Student: The starting design is a minibinder with this sequence: QSVAKMINELNKEMSPELPTIVRPENDKGFERRIQQFSPEQRELLRRLRKLMQKAMVEEDTPKFKKDMAETIEEVRKAFKGLGLV

Its target is a cupin type-2 domain-containing protein: MSTSITNDFETRRYRLADVAKKGDVATRTPIYSTDSTSGVVWVLKPGQEIKPHGHAKADDIWICIQGEGVFYPTPNEQRPITKGDIIVSAKGMCHGMKNTGTEDFIFVGILAPVPADYFPIEG

Computed backbone of the complex, before any changes:
């Protein structure tokens, strides 16, 4: 169940600690959705992975909140990422990651525009 | 055959709108987008969406491959001759 965003400030505020969930696989939890964009929070325990993929119709903006890992700019390449990084995957660009650190990796992902598509990318 | 390959083959066979319909952000939009379809078609799209979400994060176990292949076949049957968009 999701709450509509209105002019009431409390419908516009989200706290990551209240929204974020983790589990046996990399876990995506919706934060908000408007007619223009959507936001999610991802939590990855150490060793968990988001496989390489792309969106032909949307940019995916990752804002890294916590942890250390590797990002997949292609299915065969790994680049270190950490909290404080902002990673922009424009339409069609490969993106994915693995938590190679010892703490949970947490990032906010924003898709613009919505609705977005999804296609996996194999090496 | 990997699950990723199954998804890409389905996307080639169906309307280019399929990846958008079944891979929605934050799901209020998903249920609205599928209201145009029959109850049977909607349930198949819900199942397919769930499996595509798993494909992002889960290994290709034999059970997962089977579940994806079966769901894709049901989608092909249920949407034959109609187009998605």
């Amino acid at each position: 169940m999701s709450t509509s965003i209105t002019n009431d400030f409390e419908t516009r505020r989200y706290r990551l600690a209240d929204v974020a969930k983790k589990g046996d696989v990399a876990t995506r939890t919706p934060i908000y959705s408007t007619d223009s964009t959507s936001g999610v929070v991802w939590v990855l325990k150490p060793g968990q992975e988001i496989k390489p993929h792309g969106h032909a119709k949307a940019d995916d903006i990752w804002i890294c909140i916590q942890g250390e890992g590797v990002f997949y700019p292609t299915p065969n390449e790994q680049r270190p990422i950490t909290k404080g990084d902002i990673i922009v995957s424009a339409k069609g660009m490969c993106h994915g990651m693995k938590n190679t650190g010892t703490e949970d990796f947490i990032f906010v992902g924003i898709l613009a525009p919505v609705p977005a598509d999804y296609f996996p990318i194999e090496g | 055959q990997s699950v990723a390959k199954m998804i890409n083959e389905l996307n080639k066979e169906m309307s280019p709108e399929l990846p958008t319909i079944v891979r929605p952000e934050n799901d209020k939009g998903f249920e609205r987008r599928i209201q145009q379809f029959s109850p049977e078609q909607r349930e198949l799209l819900r199942r397919l969406r769930k499996l595509m979400q798993k494909a992002m994060v889960e290994e290709d176990t034999p059970k997962f491959k089977k579940d994806m292949a079966e769901t894709i076949e049901e989608v092909r049957k249920a949407f034959k001759g109609l187009g998605l968009v």

How does the binder sit?

Tutor: All structures and outcomes here are computed rather than measured, so real binding may differ. The binder's first helix lays Ala4, Ile7 and Asn8 against target Pro120. From its fourth helix, Met56 meets target Trp42, His53 and Tyr118, while Val57 rests on target Val25, Ala26 and Trp42. This design is the current lead.

Student: What happens with E17R and V57L?

Tutor: They are predicted to diminish binding. Binder position 17, in the second helix, makes no lasting contact either way. Leu57 trades target Ala26 for Ile50, so leucine may fit this patch less well.

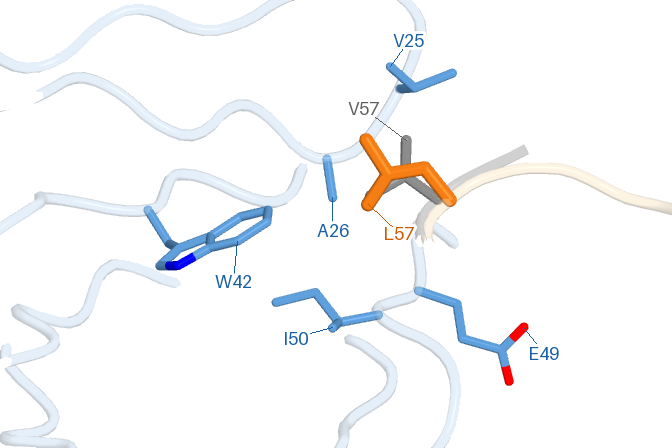
V57L near target Val25, Ala26, Trp42 and Ile50, with the old side chain gray, the new orange and the target blue. These views use one predicted model apiece and draw its polar contacts as dashes; some don't hold up in repeat predictions, and the text doesn't count them.

Student: And I7M with V57M?

Tutor: This design is less likely to bind, by the model. Binder Met7 reaches target Tyr118 as well as Pro120, but Met57 loses target Ala26. Both longer replacements for Val57 give up that contact, suggesting that compact valine suits the site, though neither comes alone.

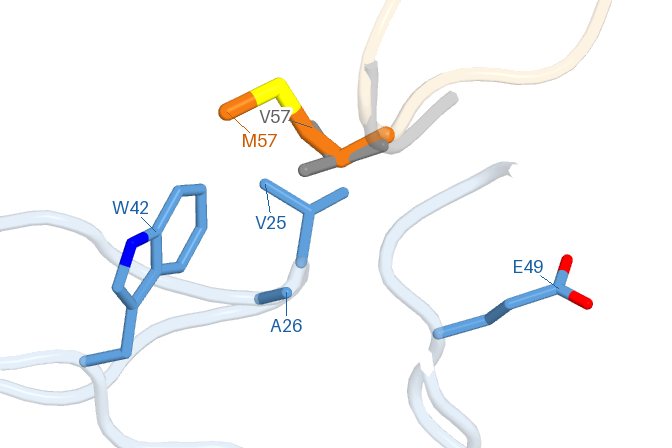
V57M beside target Val25, Ala26 and Trp42.

Student: What about R23L and R33Y?

Tutor: They are predicted to be tolerated, and the current lead stays. Binder loop residue 23 exchanges a glancing touch on target Asp117 for packing against Tyr118. Position 33, in the third helix, has no steady partner before or after.

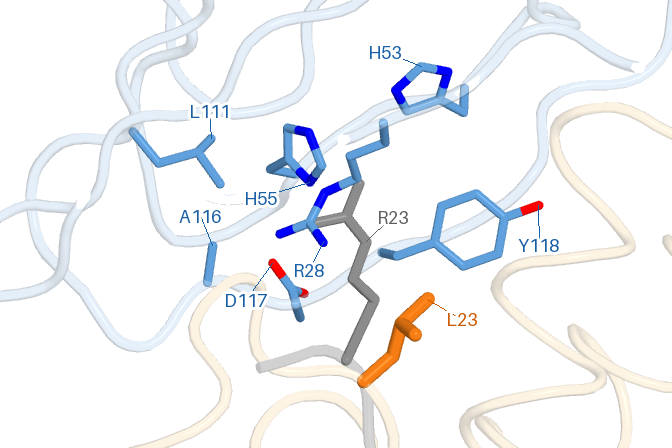
R23L near target Ala116, Asp117 and Tyr118.

Student: How do A4I and K28E fare?

Tutor: They are expected to hurt badly, and the binder cannot be placed reliably. Its Ala4 normally nestles against target Pro120 and Glu122, where isoleucine may be too bulky. Its loop residue Lys28 only grazes target Thr3, but this pair cannot separate the effects.

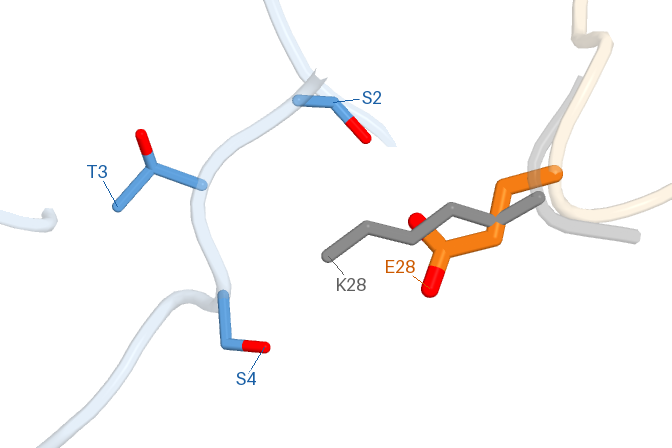
K28E overlaid on the current lead's pose, near target Ser2, Thr3 and Ser4.

Student: And K28E alone?

Tutor: Predicted binding is about unchanged. Binder Glu28 brushes target Ser2 instead of Thr3, so the charge reversal sits at the fringe. That points to A4I as the likely source of the previous damage.

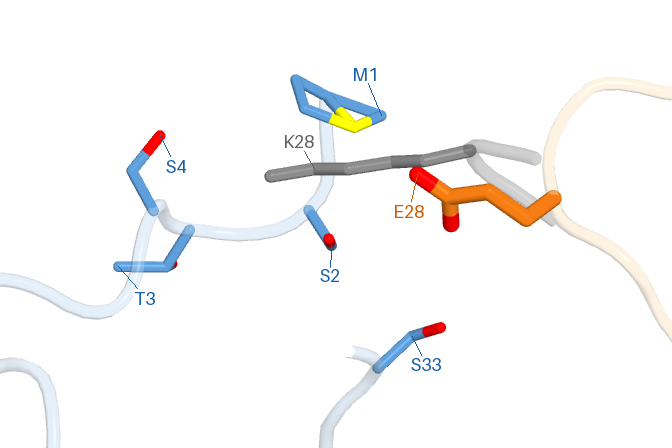
K28E near target Ser2, Thr3 and Ser33.

Student: What do N8D and E58K do?

Tutor: The pair is predicted to be damaging. Binder Asn8 packs against target Pro120 and hydrogen-bonds to its backbone; aspartate, lacking the amide donor, hardly engages it. Binder loop residue 58 keeps its backbone bond to target Lys51 but leaves Val25. Either change could matter.

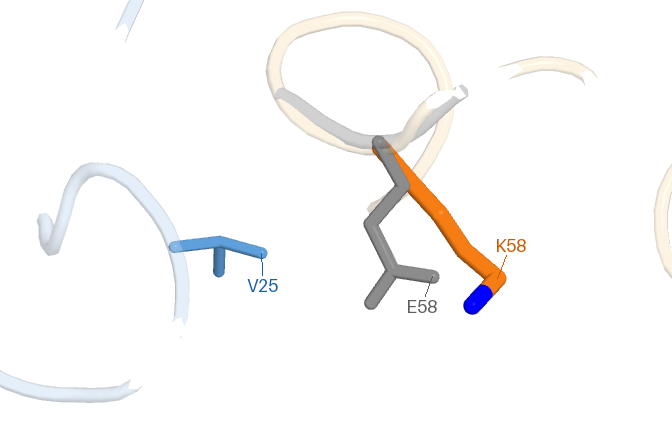
E58K beside target Val25.

Student: What about E25D?

Tutor: It is expected neither to help nor to hurt, and is not kept. In this binder loop, Glu25 lies against target Leu111 and Ala116. The shorter aspartate instead packs against and hydrogen-bonds to target His55 and Tyr118, bonding to the latter's backbone, apparently an even exchange.

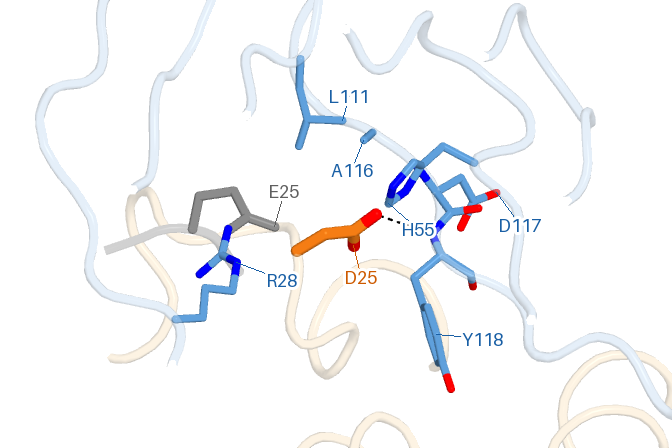
E25D, with the old binder overlaid on the new pose, near target His55, Leu111, Ala116 and Tyr118.

Student: And N8L with P24Q?

Tutor: By the model, this design is about as likely to bind as the current lead, which stays. Binder Leu8 loses the hydrogen bond but still covers target Pro120, so nonpolar contact with the ring may compensate. Binder loop residue 24 gains only a faint touch on target Pro115.

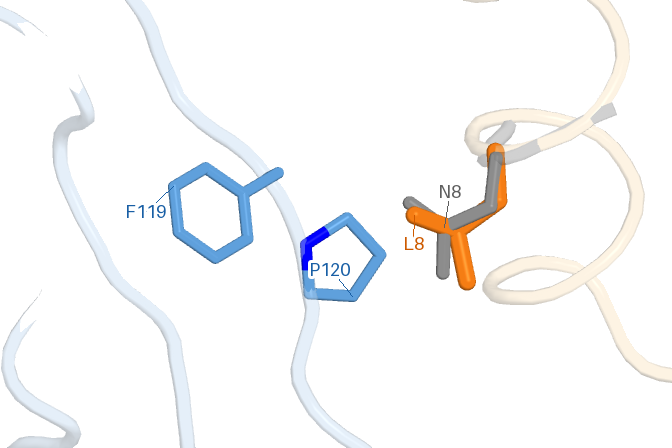
N8L beside target Phe119 and Pro120.

Student: How about P24N and V57R?

Tutor: They are predicted to diminish binding sharply, leaving no dependable pose. Binder Pro24 has no stable contact to lose, whereas Val57 occupies a nonpolar patch including target Trp42. A long, charged arginine there is the likelier cause.

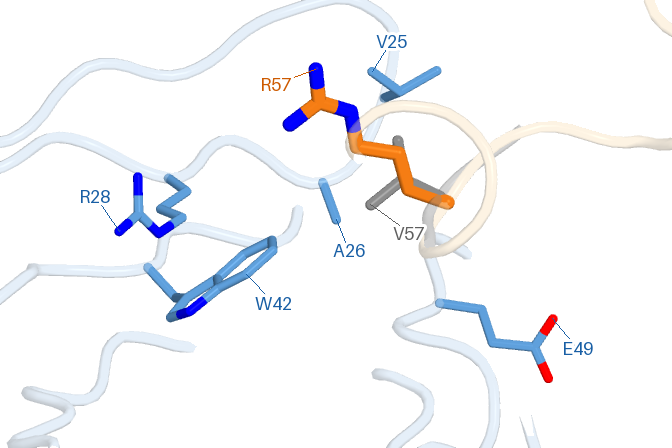
V57R near target Val25, Ala26, Arg28 and Trp42.

Student: What follows from K5A and E25R?

Tutor: They are expected to hurt. Position 5, in the binder's first helix, skims target Glu122 either way. Arg25 loses the packing on target Leu111 and Ala116 and scarcely reaches Pro115. Since aspartate is tolerated here, arginine's length or positive charge may be unsuitable.

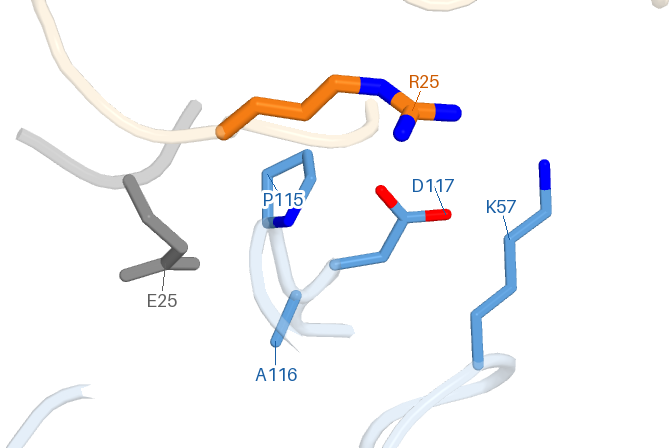
E25R, with the old binder overlaid on the new pose, near target Pro115 and Ala116.

Student: And S2Y with A4Y?

Tutor: The model makes binding far less likely and gives no trustworthy placement. In the current lead, binder Ser2 hydrogen-bonds to target Glu122, which Ala4 also touches. Two aromatic rings may crowd this close approach.

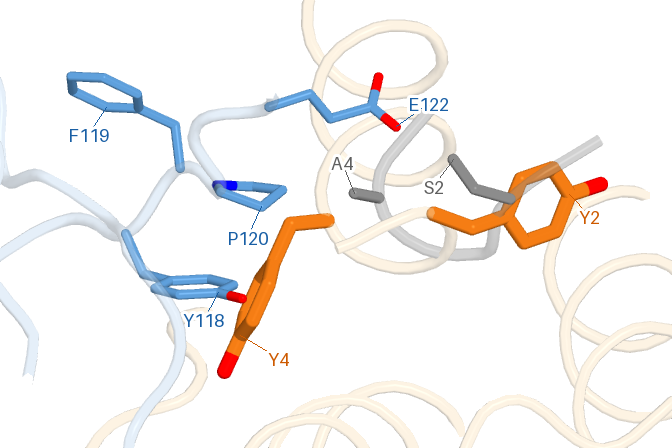
S2Y and A4Y overlaid on the current lead's pose, near target Pro120 and Glu122.

Student: What does P16D do?

Tutor: It is predicted to boost binding, and this design becomes the current lead. Pro16, in the binder's second helix, has no steady contact, while aspartate lightly touches the oppositely charged target Lys57. Elsewhere, binder Asp27 gains a salt bridge to target Arg28, and binder Met52 meets target Tyr118, so part of the benefit may be indirect.

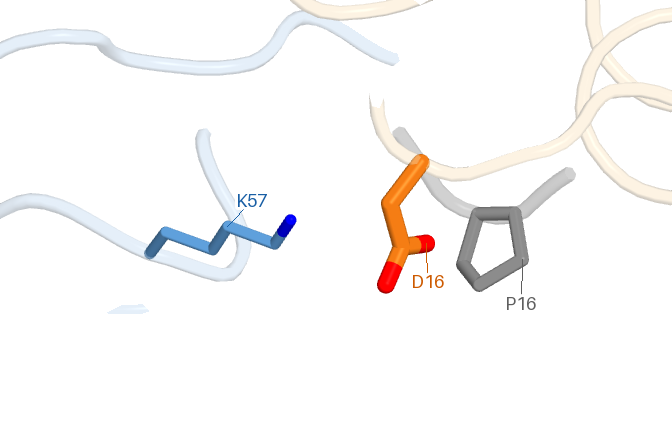
P16D beside target Lys57.

Student: On that background, what about I7V and N8V?

Tutor: These replacements are predicted to be damaging. Both valines touch target Pro120, but position 7 loses target Tyr118, which it reaches in the current lead, and position 8 loses its hydrogen bond. Valine is short and a poor helix former, which may outweigh the contacts binder Glu25 gains.

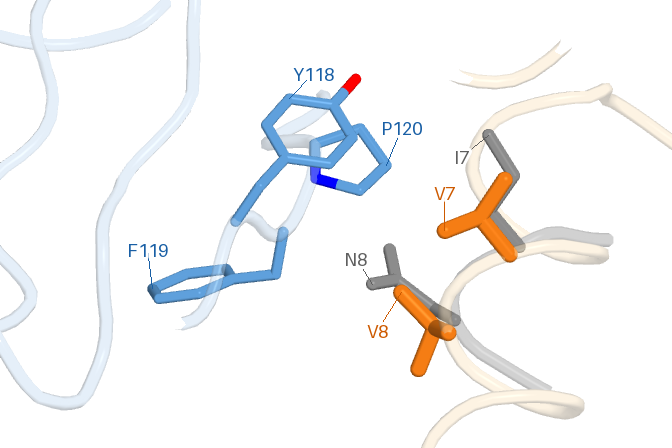
I7V and N8V beside target Tyr118, Phe119 and Pro120.

Student: And P19L with E59D?

Tutor: They are expected to help, and both join P16D in the current lead. Binder loop residue 59 goes from grazing target Lys51 to forming a salt bridge with it, although it nears the like-charged target Glu49 and binder Glu58 loses its bond to Lys51. Leu19, in the second helix, newly brushes target Ala116 and Asp117. The bridge is a plausible reason, but neither replacement is isolated.

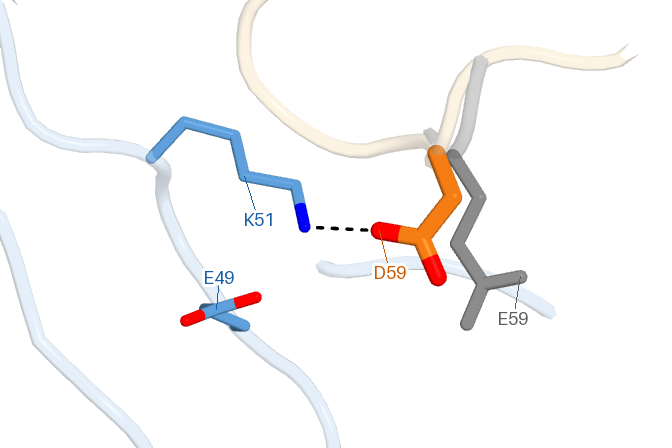
E59D near target Glu49 and Lys51.

Student: How do N8V and A55P fare?

Tutor: They are predicted to be very damaging. Binder Val8 again touches target Pro120 without the hydrogen bond, and position 55 stays marginal to target Lys51 and Tyr118. Some loop contacts rearrange, but contacts hardly explain so large a drop. Proline may distort the fourth helix just before binder Met56 and Val57.

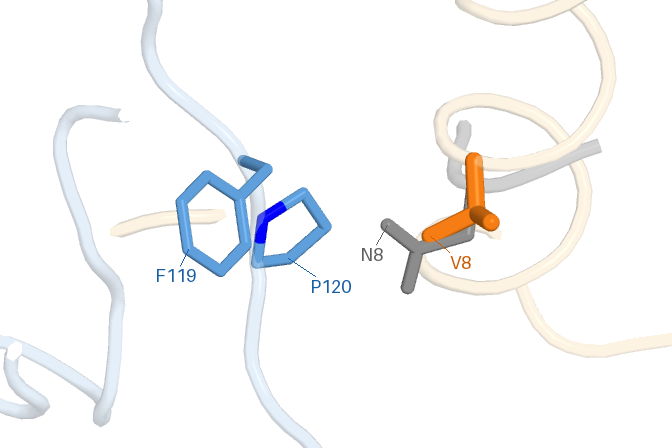
N8V beside target Phe119 and Pro120.

Student: What about N8L and R23G?

Tutor: The combination is predicted to be advantageous, and both enter the current lead. Binder Leu8 keeps the packing on target Pro120 without the hydrogen bond. Gly23 gives up arginine's hold on target Ala116 and Asp117, while binder Asn26 takes over bonding to the Ala116 backbone and meets target Pro115. Glycine may let the loop resettle, though the credit cannot be divided.

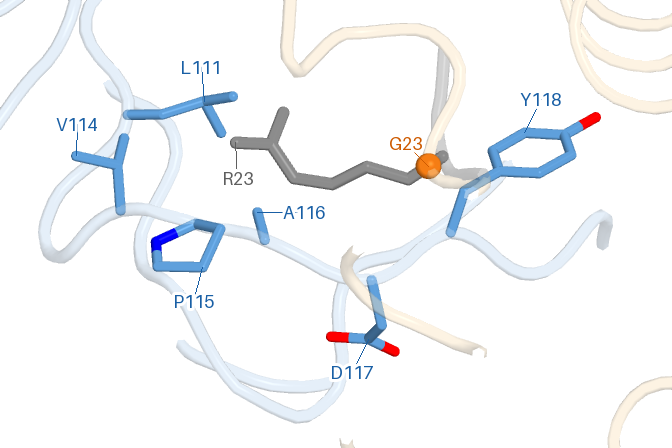
R23G near target Pro115, Ala116 and Asp117.

Student: And A4Y with M56W?

Tutor: They are expected to hurt greatly. Binder Tyr4 spreads to target Lys51, Pro52 and Ile121, and Trp56 adds target Arg28 to methionine's contacts. But the pose shifts, and binder Glu25 loses its hold on Arg28. The larger rings may gain contacts by displacing the rest of the interface.

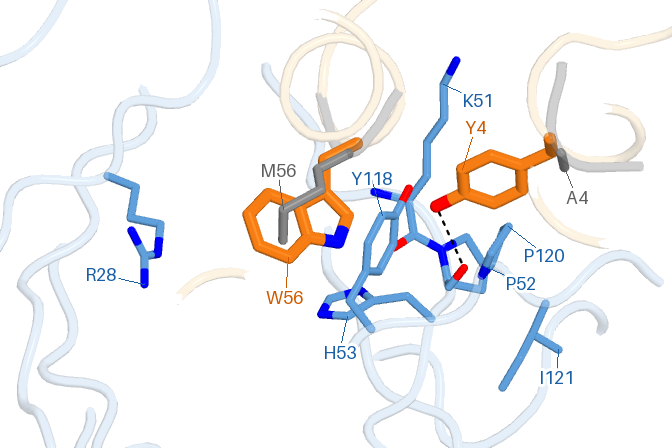
A4Y and M56W near target Arg28, Lys51, Pro52, His53 and Pro120.

Student: Which design is best overall?

Tutor: The one carrying N8L, P16D, P19L, R23G and E59D, which by the model is far more likely to bind than the start: QSVAKMILELNKEMSDELLTIVGPENDKGFERRIQQFSPEQRELLRRLRKLMQKAMVEDDTPKFKKDMAETIEEVRKAFKGLGLV

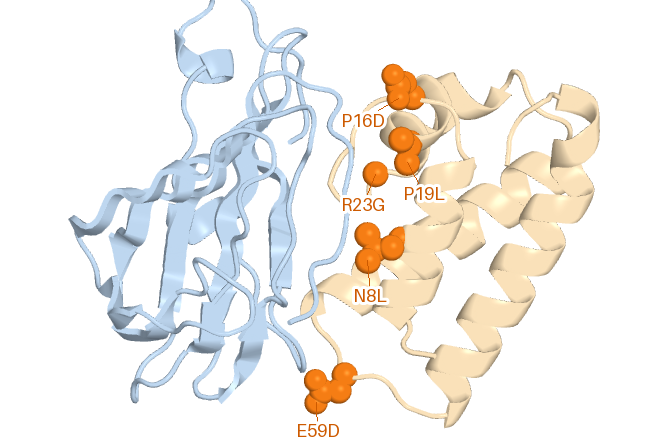
The final complex, with the target pale blue, the binder pale orange and side chains that differ from the start as orange spheres.

Student: So what does this target want from a binder?

Tutor: The predictions favor two snug, largely nonpolar anchors. Around target Pro120, the binder uses a small Ala4, Ile7 and either leucine or asparagine at position 8. Around target Trp42, it uses flexible Met56 and compact Val57.

They also favor acidic binder residues facing the target's positive charges: Asp16 with Lys57, Asp27 with Arg28 and Asp59 with Lys51. In the binder's central loop, an acid at 25 bonds to target His55, and Asn26 bonds to the backbone of target Ala116.

They disfavor designs with bulk at binder position 4, longer side chains at 57, valine or aspartate at 8, arginine at 25 or proline at 55, although these warnings all rest on paired replacements.